# Working Through an Antibody Interface on Phosphoribosylpyrophosphate Synthetase

The target is phosphoribosylpyrophosphate synthetase from Fulvivirga, possibly one domain of it. The binder is an antibody Fv with a heavy and a light chain. The site sets a mixed chemical problem: greasy side chains (Leu9, Ile13, Ile26, Met35, Val80) lie among acids (Asp14, Asp22, Asp24, Asp38, Asp57, Glu86) and bases (Lys17, Arg28, Lys37). A binder has to cover the grease without burying charges unpaired or setting like charges together.

Structures and outcomes here are all computed: each variant is judged on its modelled complex and how well that interface scores, and no binding has been measured. Residues are numbered sequentially along each chain, not by an antibody scheme.

Target sequence: MSTHNLKPLSEVIDDLKKKGFDTDFIYRDGKLHAMNKDKSYNAEDITIKEEYRFEGDSDPADMSILYAIVTSDGEKGSVVDTYGAESDTDLEEFLGHARYEA

Starting design, the first working design: VH: QVQLVQSGAEVKKPGSSVKVSCKASGGTFSKDTIGWVRQAPGQGLEWVGSVVFINLFPNYARKFQGRVTITADKSSNIAYMELTSLRFEDTAVYYCARAENSDDDDSGSSHPNGMDVWGQGTTVTVSS VL: QSALTQPPSASGSPGQSVTISCTGTYNGLQEYGYVSWYQQHAGKVPKLMIFEVSKRPSGVPDRFSGSKSGNTASLTVSGLQAEDEADYYCSSFLRLLYKWVFGGGTKLTVL

A model of the two together, with the target as the first chain:
Amino acid sequence: MSTHNLKPLSEVIDDLKKKGFDTDFIYRDGKLHAMNKDKSYNAEDITIKEEYRFEGDSDPADMSILYAIVTSDGEKGSVVDTYGAESDTDLEEFLGHARYEA
Amino acid sequence: QVQLVQSGAEVKKPGSSVKVSCKASGGTFSKDTIGWVRQAPGQGLEWVGSVVFINLFPNYARKFQGRVTITADKSSNIAYMELTSLRFEDTAVYYCARAENSDDDDSGSSHPNGMDVWGQGTTVTVSS
Amino acid sequence: QSALTQPPSASGSPGQSVTISCTGTYNGLQEYGYVSWYQQHAGKVPKLMIFEVSKRPSGVPDRFSGSKSGNTASLTVSGLQAEDEADYYCSSFLRLLYKWVFGGGTKLTVL
């Protein structure tokens, strides 16, 4: 697991947006979906560029990991994994099959 | 101007299901998210779920997960909300509402704006 | 459980300003929430007054303004008029979850 980031989550999102990582992705049913676009991806189509770990301000058990990703067709954006009632345990397995580059 | 027209009032028994429709006229939903918001008598607004029209991706409030299905038909410009296993507490006016996607995003992510167009509401009454 | 807390009521006299607060139960408004405000008169459908924290749709008077500081959003109604008497709801779009939440509502009374 990555160490804590010193930046707030909102600042990381803003920095990623400035770098063109502004597509929101949501994992569902074996695919990563680009929100507000008619596009979805298998893990092999995904390159993970960076990971950011955050703890909840009021409860550290509300940890989130934000992944900055690039798709094979050039979409750039992020997907979040939130541990707790909203988490999808299959997302970590899905991302295990993705590419990891710099 | 876009208007949202919903299906008529329904009276249902506990344990049954209801499916409410929401049709756009005067425009299309193609860049929009259609949200479903309910209001029980004398109560506040409660988000039930939504569908992103371009990819038909639904999201649901945790409270309704497993009982609600939200769908859309792009060709007819109709969104649907189906709620199953109805309870007395599900008695409410059910609204559909359009959230227009931000149009000034030229390179990637966009997000829905506020819900600026509302249907007239569909009263669902659950009684024995 | 509402993720957004509003005072249940607010009041002011004609011509005054009234501010209605909306506070998140998580850091959602601070970190990834886009806030909207809705006005609802009795028996009517809600009307969008503010979106993206502080933007007004066409046709909404500039005496309605919105702001956010930390995990609290605020709607300010200046130059209060009798027709402003209504229920007001804040709502947040939680970008990372792609979900909406609503506050419990505030009944604004014009004295």

## Light L96T

Problem: Light Leu96 sits in CDR-L3. What happens when this greasy side chain becomes the smaller, partly polar threonine?

Solution: L96T is predicted to improve binding, and it is carried forward. Leu96 packs on target Leu9, Ile13 and Val80; Thr96 keeps Leu9 and Val80 but gives up Ile13. Elsewhere, the side chain of heavy Arg62 gains a hydrogen bond to the backbone of Ala85, and light Leu97 now packs on Glu86. Against that, heavy Val52 loses its packing on Asn36, and heavy Asn55 and Asn101 lose hydrogen bonds to the Lys37 backbone and to Asn36. With gains and losses so mixed, the contacts don't clearly explain the improvement.

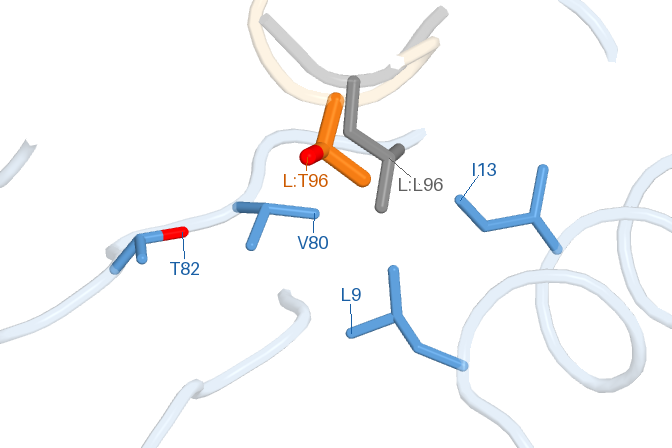
Close-up of light L96T with target residues Leu9, Ile13, Val80 and Thr82; the old side chain is gray, the new one orange and the target blue. In every panel, a dashed line is a polar contact in that particular model; the text goes by what most predictions agree on, which may be fewer bonds.

## Heavy N59H, Light Y32D and Light Y98F

Problem: Three substitutions arrive together: N59H in CDR-H2, Y32D in CDR-L1 and Y98F in CDR-L3. Can the interface absorb them all?

Solution: Binding is predicted to be greatly impaired, so the working design stands. In it, heavy Asn59 hydrogen-bonds to Arg28, while light Tyr98 hydrogen-bonds to Asp24 and packs on Asp24, Ile26 and Met35. Light Tyr32 has no lasting contact. The variant's pose is too uncertain to read new contacts from. Phenylalanine lacks the hydroxyl that lets Tyr98 hydrogen-bond, which may contribute, but the three effects cannot be separated.

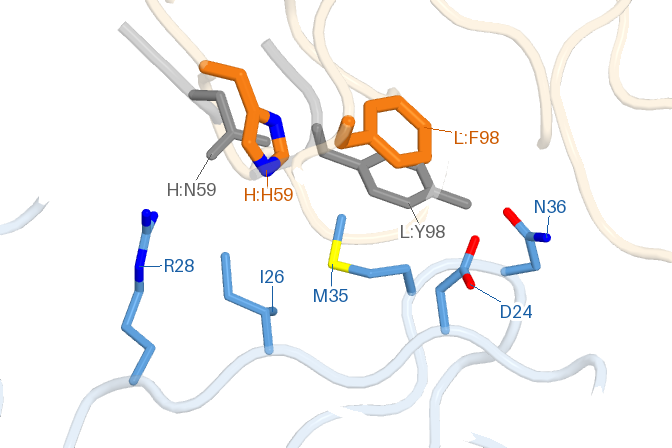
Close-up of light Y98F and heavy N59H, with target residues Asp24, Ile26, Arg28, Met35 and Asn36.

## Light Y32K

Problem: Now light Tyr32 in CDR-L1 changes alone, to lysine. Does a long, positively charged chain suit this spot?

Solution: Y32K is predicted to impair binding, and it is dropped. Tyr32 makes no steady contact in the working design, whereas Lys32 packs on Leu9. An added contact is not always a gain: a likely reason is that a charged side chain is a poor neighbor for greasy leucine.

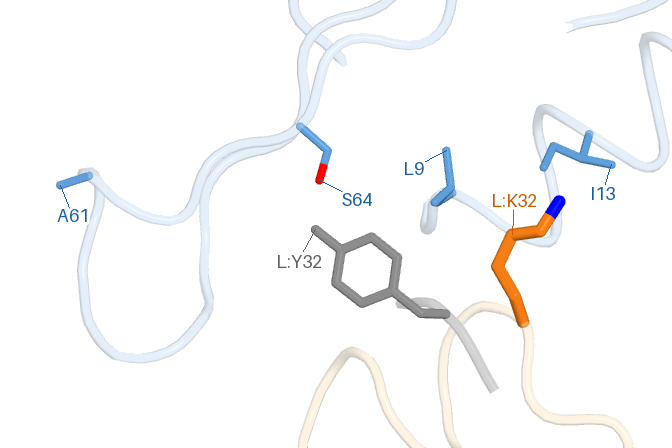
Close-up of light Y32K, with target residues Leu9, Ile13, Ala61 and Ser64.

## Light Y32W

Problem: At the same position, what if the replacement is tryptophan, larger but still aromatic?

Solution: Predicted binding is essentially unchanged, so tyrosine stays. Like the lysine, Trp32 packs on Leu9, a contact Tyr32 lacks. Here the newcomer is uncharged, which may be why it does no harm, yet the extra packing brings no visible benefit.

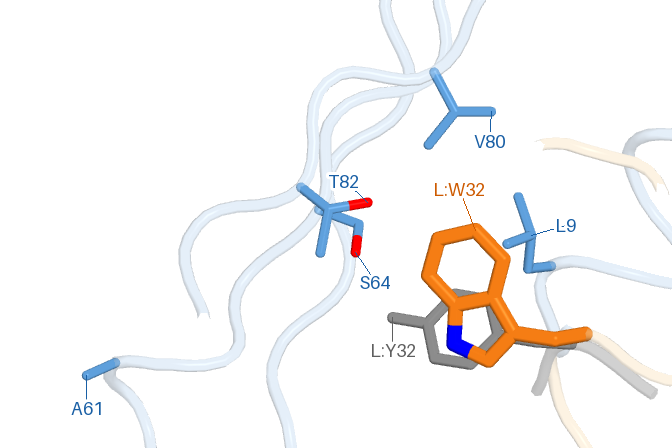
Close-up of light Y32W, with target residues Leu9, Ala61, Ser64, Val80 and Thr82.

## Heavy F57W

Problem: Heavy Phe57 lies in CDR-H2. Would a bigger aromatic ring serve as well?

Solution: F57W is predicted to impair binding severely, and the working design keeps phenylalanine. Phe57 packs on Ile26, Arg28, His33 and Met35. With tryptophan, the model no longer settles on a trustworthy arrangement, so no replacement contacts can be named. The likeliest inference is size: the space that takes phenylalanine may not take the larger ring.

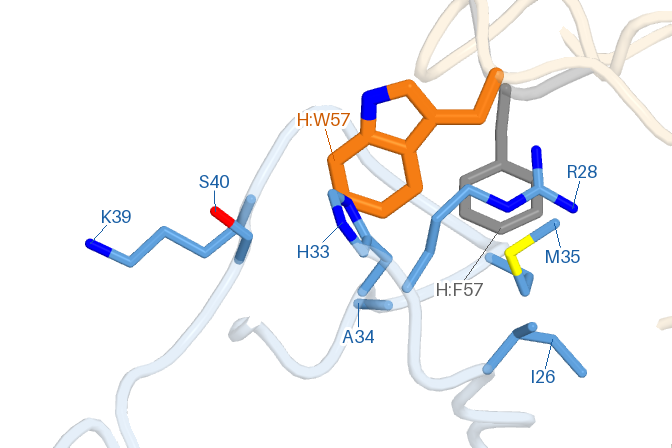
Close-up of heavy F57W, the variant laid onto the earlier design's pose, with target residues Ile26, Arg28, His33, Ala34, Met35, Lys39 and Ser40.

## Light L97Q

Problem: Light Leu97 is in CDR-L3, beside the threonine already carried forward. Does it matter whether this side chain is greasy or polar?

Solution: L97Q leaves predicted binding about where it was, and leucine is retained. Leu97 packs on Glu86; Gln97 only grazes Glu86 and Ile26. Heavy Arg62 also loses its hydrogen bond to the Ala85 backbone, while light Glu31 gains packing on Leu9. The even result suggests that leucine's packing on a charged residue contributes little.

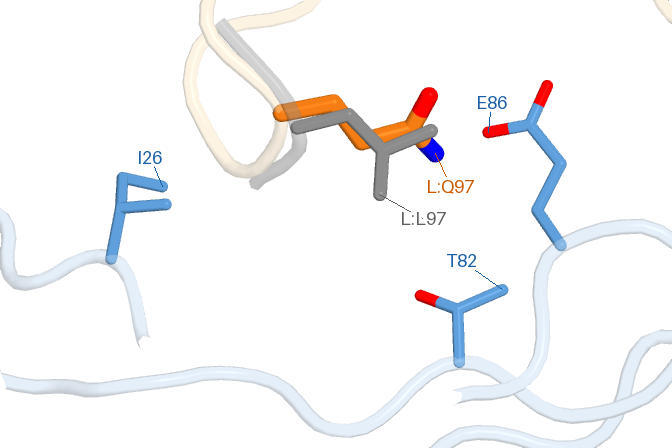
Close-up of light L97Q, with target residues Ile26, Thr82 and Glu86.

## Heavy S109E, Light E31A and Light Y98V

Problem: This variant combines S109E in CDR-H3, E31A in CDR-L1 and Y98V in CDR-L3. What does the trio do?

Solution: It is predicted to impair binding by a wide margin, and nothing is carried forward. Beforehand, heavy Ser109 lies only loosely near Lys17, light Glu31 shares a backbone-to-backbone hydrogen bond with Ser10, and light Tyr98 makes its bond to Asp24 and its packing on Asp24, Ile26 and Met35. Afterward, no pose is reliable enough to interpret. Valine has neither ring nor hydroxyl to stand in for Tyr98, a plausible part of the damage, though the variant cannot prove it.

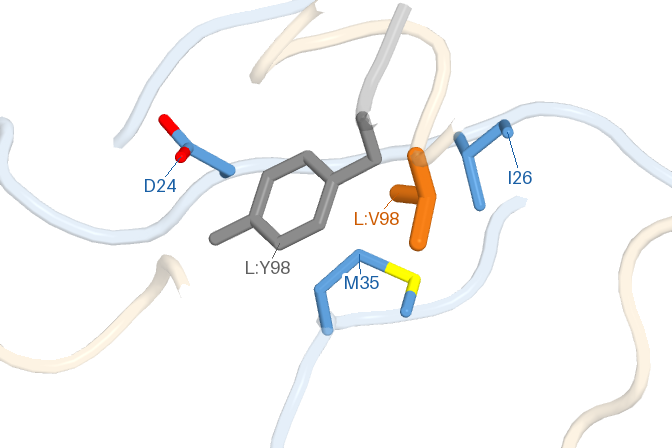
Close-up of light Y98V, with target residues Asp24, Ile26 and Met35.

## Heavy S109L

Problem: Heavy Ser109 is now tested alone. Can CDR-H3 use a greasy leucine here?

Solution: S109L is predicted to make binding far worse, so serine remains. Ser109 merely skims Lys17, while Leu109 packs on Asp22. Heavy Asn101, the backbone of heavy Ser110 and light Tyr98 all gain hydrogen bonds to Asn36, but Tyr98 loses its packing on Ile26. More contacts accompany a poorer result; perhaps a bulky, greasy side chain is a bad match for charged Asp22.

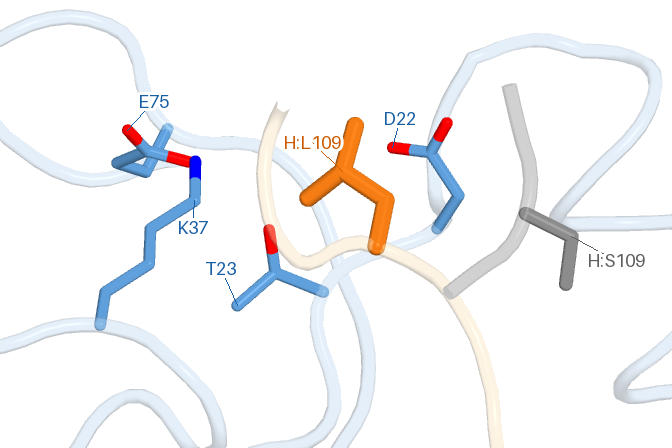
Close-up of heavy S109L, the old binder laid onto the new pose, with target residues Asp22, Thr23, Lys37 and Glu75.

## Heavy F57K

Problem: Back in CDR-H2, heavy Phe57 becomes lysine. Can a flexible, charged chain replace the ring?

Solution: A large loss of binding is predicted, and phenylalanine stays. The packing on Ile26, Arg28, His33 and Met35 has no readable successor, because the variant's placement is unreliable. Lysine brings a positive charge to a spot bordered by grease and by positively charged Arg28, which probably explains the poor fit.

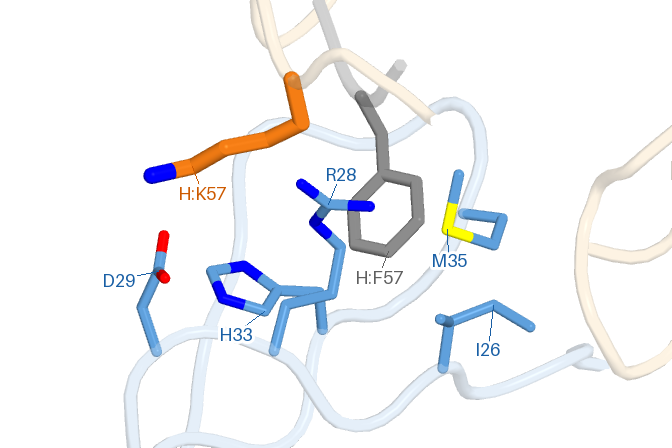
Close-up of heavy F57K, with target residues Ile26, Arg28, Asp29, His33 and Met35.

## Heavy N101Y, S107D and G108R

Problem: Three substitutions fall in CDR-H3: N101Y, S107D and G108R. How does the loop fare with an added ring, an acid and a base?

Solution: Together they are predicted to improve binding, and all three join the working design. Asn101 had no steady contact; Tyr101 packs on Asn36. Residue 107 stays only loosely near Lys17, no longer approaching Asp22. Gly108 just grazes Asp22, whereas Arg108 hydrogen-bonds to Lys17 through its backbone. Light Arg95 also no longer sits close to Lys17, and relief of that like-charge clash may help. No single substitution can claim the gain.

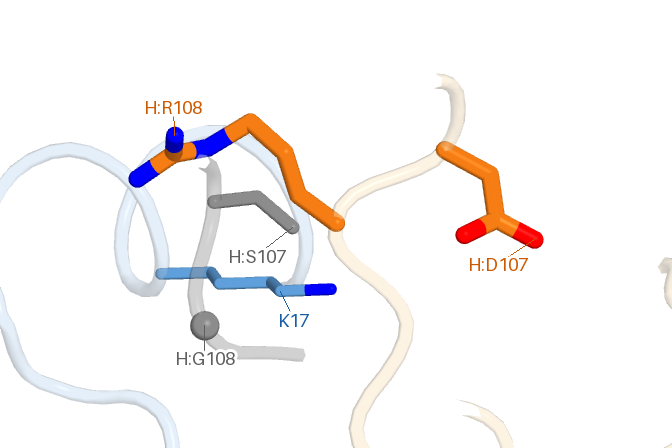
Close-up of heavy G108R and S107D, the old binder laid onto the new pose, with target residue Lys17.

## Heavy I54Y, F57A and P58W

Problem: CDR-H2 takes three substitutions at once: I54Y, F57A and P58W. Can bulk be moved around this loop?

Solution: The variant is predicted to impair binding heavily, and all three are dropped. In the working design Ile54 packs on Asn36 and Lys37, Phe57 packs on Ile26, Arg28, His33 and Met35, and the Pro58 backbone hydrogen-bonds to Arg28. None of this can be traced in the variant, whose pose is not dependable. Alanine is too small to replace the phenylalanine packing, a probable but unisolated cause.

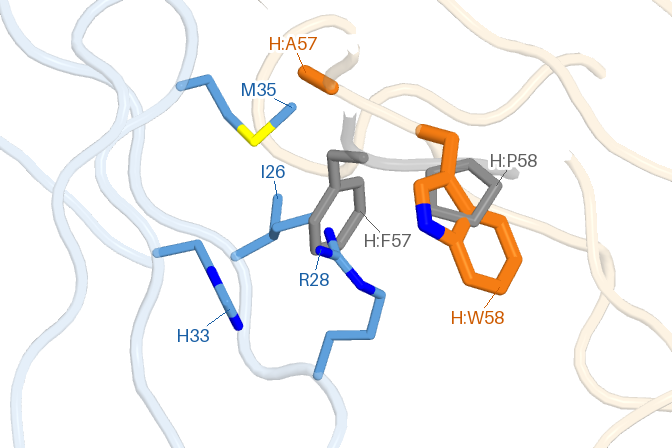
Close-up of heavy F57A and P58W, with target residues Ile26, Arg28, His33 and Met35.

## Light Y26F

Problem: In CDR-L1, light Tyr26 becomes phenylalanine, losing only its hydroxyl. Is that group needed?

Solution: Hardly any change in binding is predicted, and tyrosine is kept. Tyr26 touches Ser58 and Asp62 only lightly; Phe26 is just as marginal beside Asp57, while light Asn27 gains packing on Gly56. The hydroxyl seems to do little at this edge.

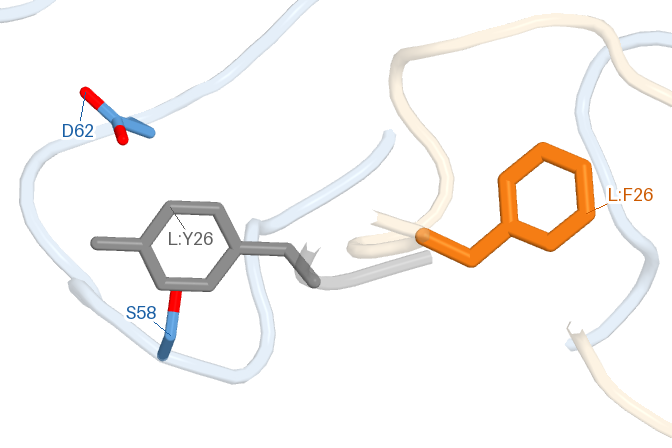
Close-up of light Y26F, with target residues Ser58 and Asp62.

## Heavy S110L, Light E31R and Light L97F

Problem: S110L in CDR-H3 joins E31R in CDR-L1 and L97F in CDR-L3. Do larger side chains on both chains help?

Solution: Binding is predicted to be much worse, and the working design is unchanged. Yet the contacts look richer. Light Arg31 keeps the backbone bond to Ser10, loses packing on Leu9, and adds a salt bridge with Asp62, packing on Phe54 and Asp62, and hydrogen bonds to the backbones of Phe54 and Glu55. Phe97 packs on Thr82 as well as Glu86. Heavy Leu110 packs on Asp22, which Ser110 only brushed, and heavy Arg108 gains a salt bridge with Asp22. Light Arg95 again nears Lys17, an unfavorable like-charge pairing, but the contacts don't account for so large a loss.

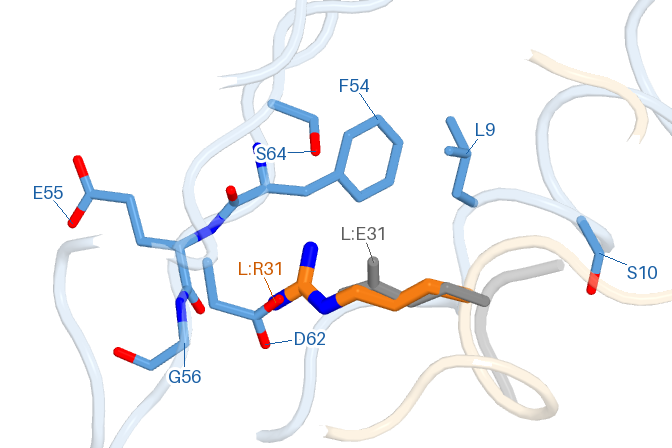
Close-up of light E31R, with target residues Leu9, Ser10, Phe54, Glu55, Gly56, Asp62 and Ser64.

## Heavy F57I, N59A and Y101F

Problem: F57I and N59A in CDR-H2 are combined with Y101F in CDR-H3. Do these trimmed side chains suffice?

Solution: The variant is predicted to impair binding, though less drastically than some others, and it is set aside. Ile57 still packs on His33 and Met35 but loses Ile26 and Arg28. Ala59 loses the Asn59 hydrogen bond to Arg28, while Phe101 packs on Asn36 just as Tyr101 did. Heavy Val52 gains packing on Met35, and light Arg95 returns to the neighborhood of Lys17. Weaker engagement of Arg28 is a reasonable explanation, with the shares of the three substitutions unknown.

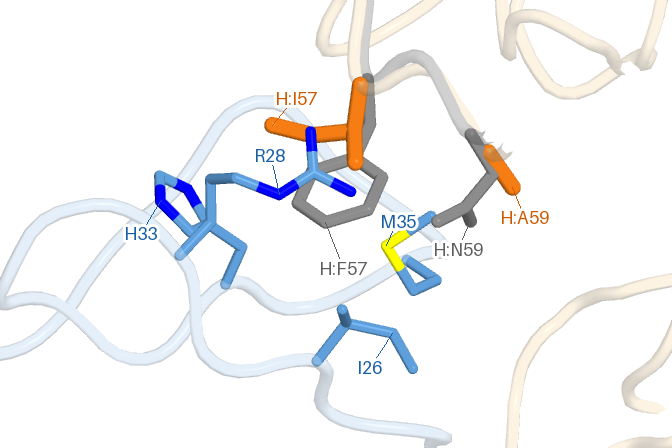
Close-up of heavy F57I and N59A, with target residues Ile26, Arg28, His33 and Met35.

## Heavy S110P

Problem: Heavy Ser110 in CDR-H3 changes alone to proline, which restricts the backbone. Does the loop accept it?

Solution: S110P is predicted to improve binding and enters the working design. Ser110 only skirts Lys17, Asp22 and Asp24; Pro110 packs on Asp22. Heavy Lys31 gains packing on Asn36, and the backbones of heavy Asp105 and Asp106 gain hydrogen bonds to Lys17. Proline's rigidity may help hold the loop in a favorable shape.

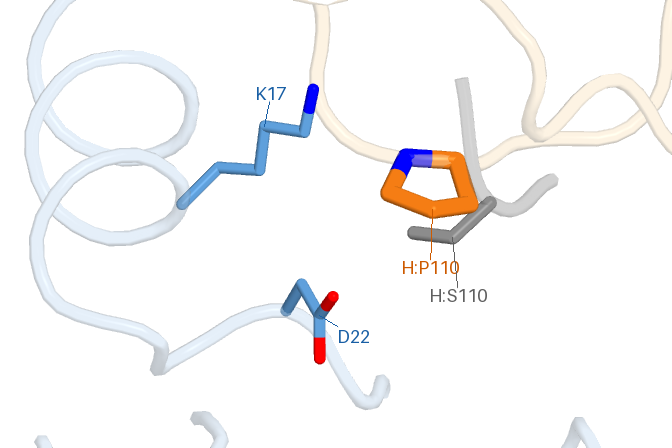
Close-up of heavy S110P, with target residues Lys17 and Asp22.

## The Resulting Design

The best design carries light L96T and heavy N101Y, S107D, G108R and S110P. It is predicted to bind far better than the start, with a confidently modelled interface.

Final design: VH: QVQLVQSGAEVKKPGSSVKVSCKASGGTFSKDTIGWVRQAPGQGLEWVGSVVFINLFPNYARKFQGRVTITADKSSNIAYMELTSLRFEDTAVYYCARAEYSDDDDDRSPHPNGMDVWGQGTTVTVSS VL: QSALTQPPSASGSPGQSVTISCTGTYNGLQEYGYVSWYQQHAGKVPKLMIFEVSKRPSGVPDRFSGSKSGNTASLTVSGLQAEDEADYYCSSFLRTLYKWVFGGGTKLTVL

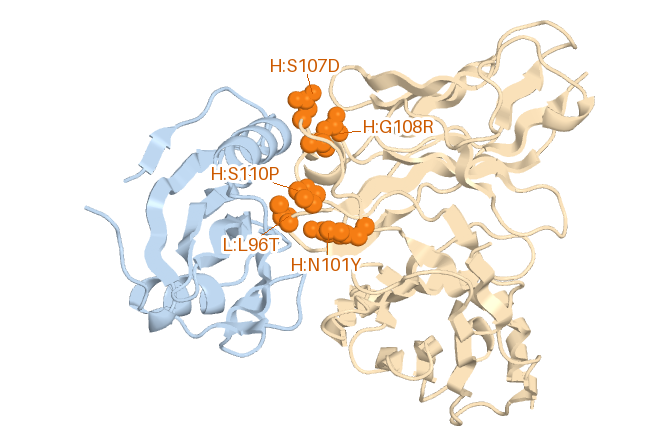
The whole final complex, target pale blue and binder pale orange, with the side chains that differ from the start as orange spheres.

## What This Target Wants from a Binder

The predictions favor phenylalanine at heavy position 57, against Ile26, Arg28, His33 and Met35. Tryptophan and lysine each fail there alone; alanine and isoleucine appear only in losing combinations. Keeping light Tyr98, with its ring and hydroxyl, and heavy Asn59, which hydrogen-bonds to Arg28, is also sensible, but their replacements were never tested alone.

In CDR-H3, the predictions favor proline at 110 and argue against leucine at 109. Tyr101, Asp107 and Arg108 are favored as a set. In the final model this loop meets Lys17 largely through backbone hydrogen bonds, and Arg108 forms a salt bridge with Asp14.

On the light chain, threonine beats leucine at 96. Position 32 tolerates tryptophan but not lysine, while 26 and 97 accept phenylalanine and glutamine respectively with little change. Opposite charges are paired in the final model between light Arg95 and Asp24, heavy Lys74 and Asp38, and heavy Arg62 and Glu86; these pairs look worth keeping, though none was tested by substitution.

What to avoid is charge against the greasy patch, wrong-sized side chains at heavy 57, and light Arg95 crowding Lys17. Nor should contacts simply be counted: several variants gain them and are still predicted to bind worse.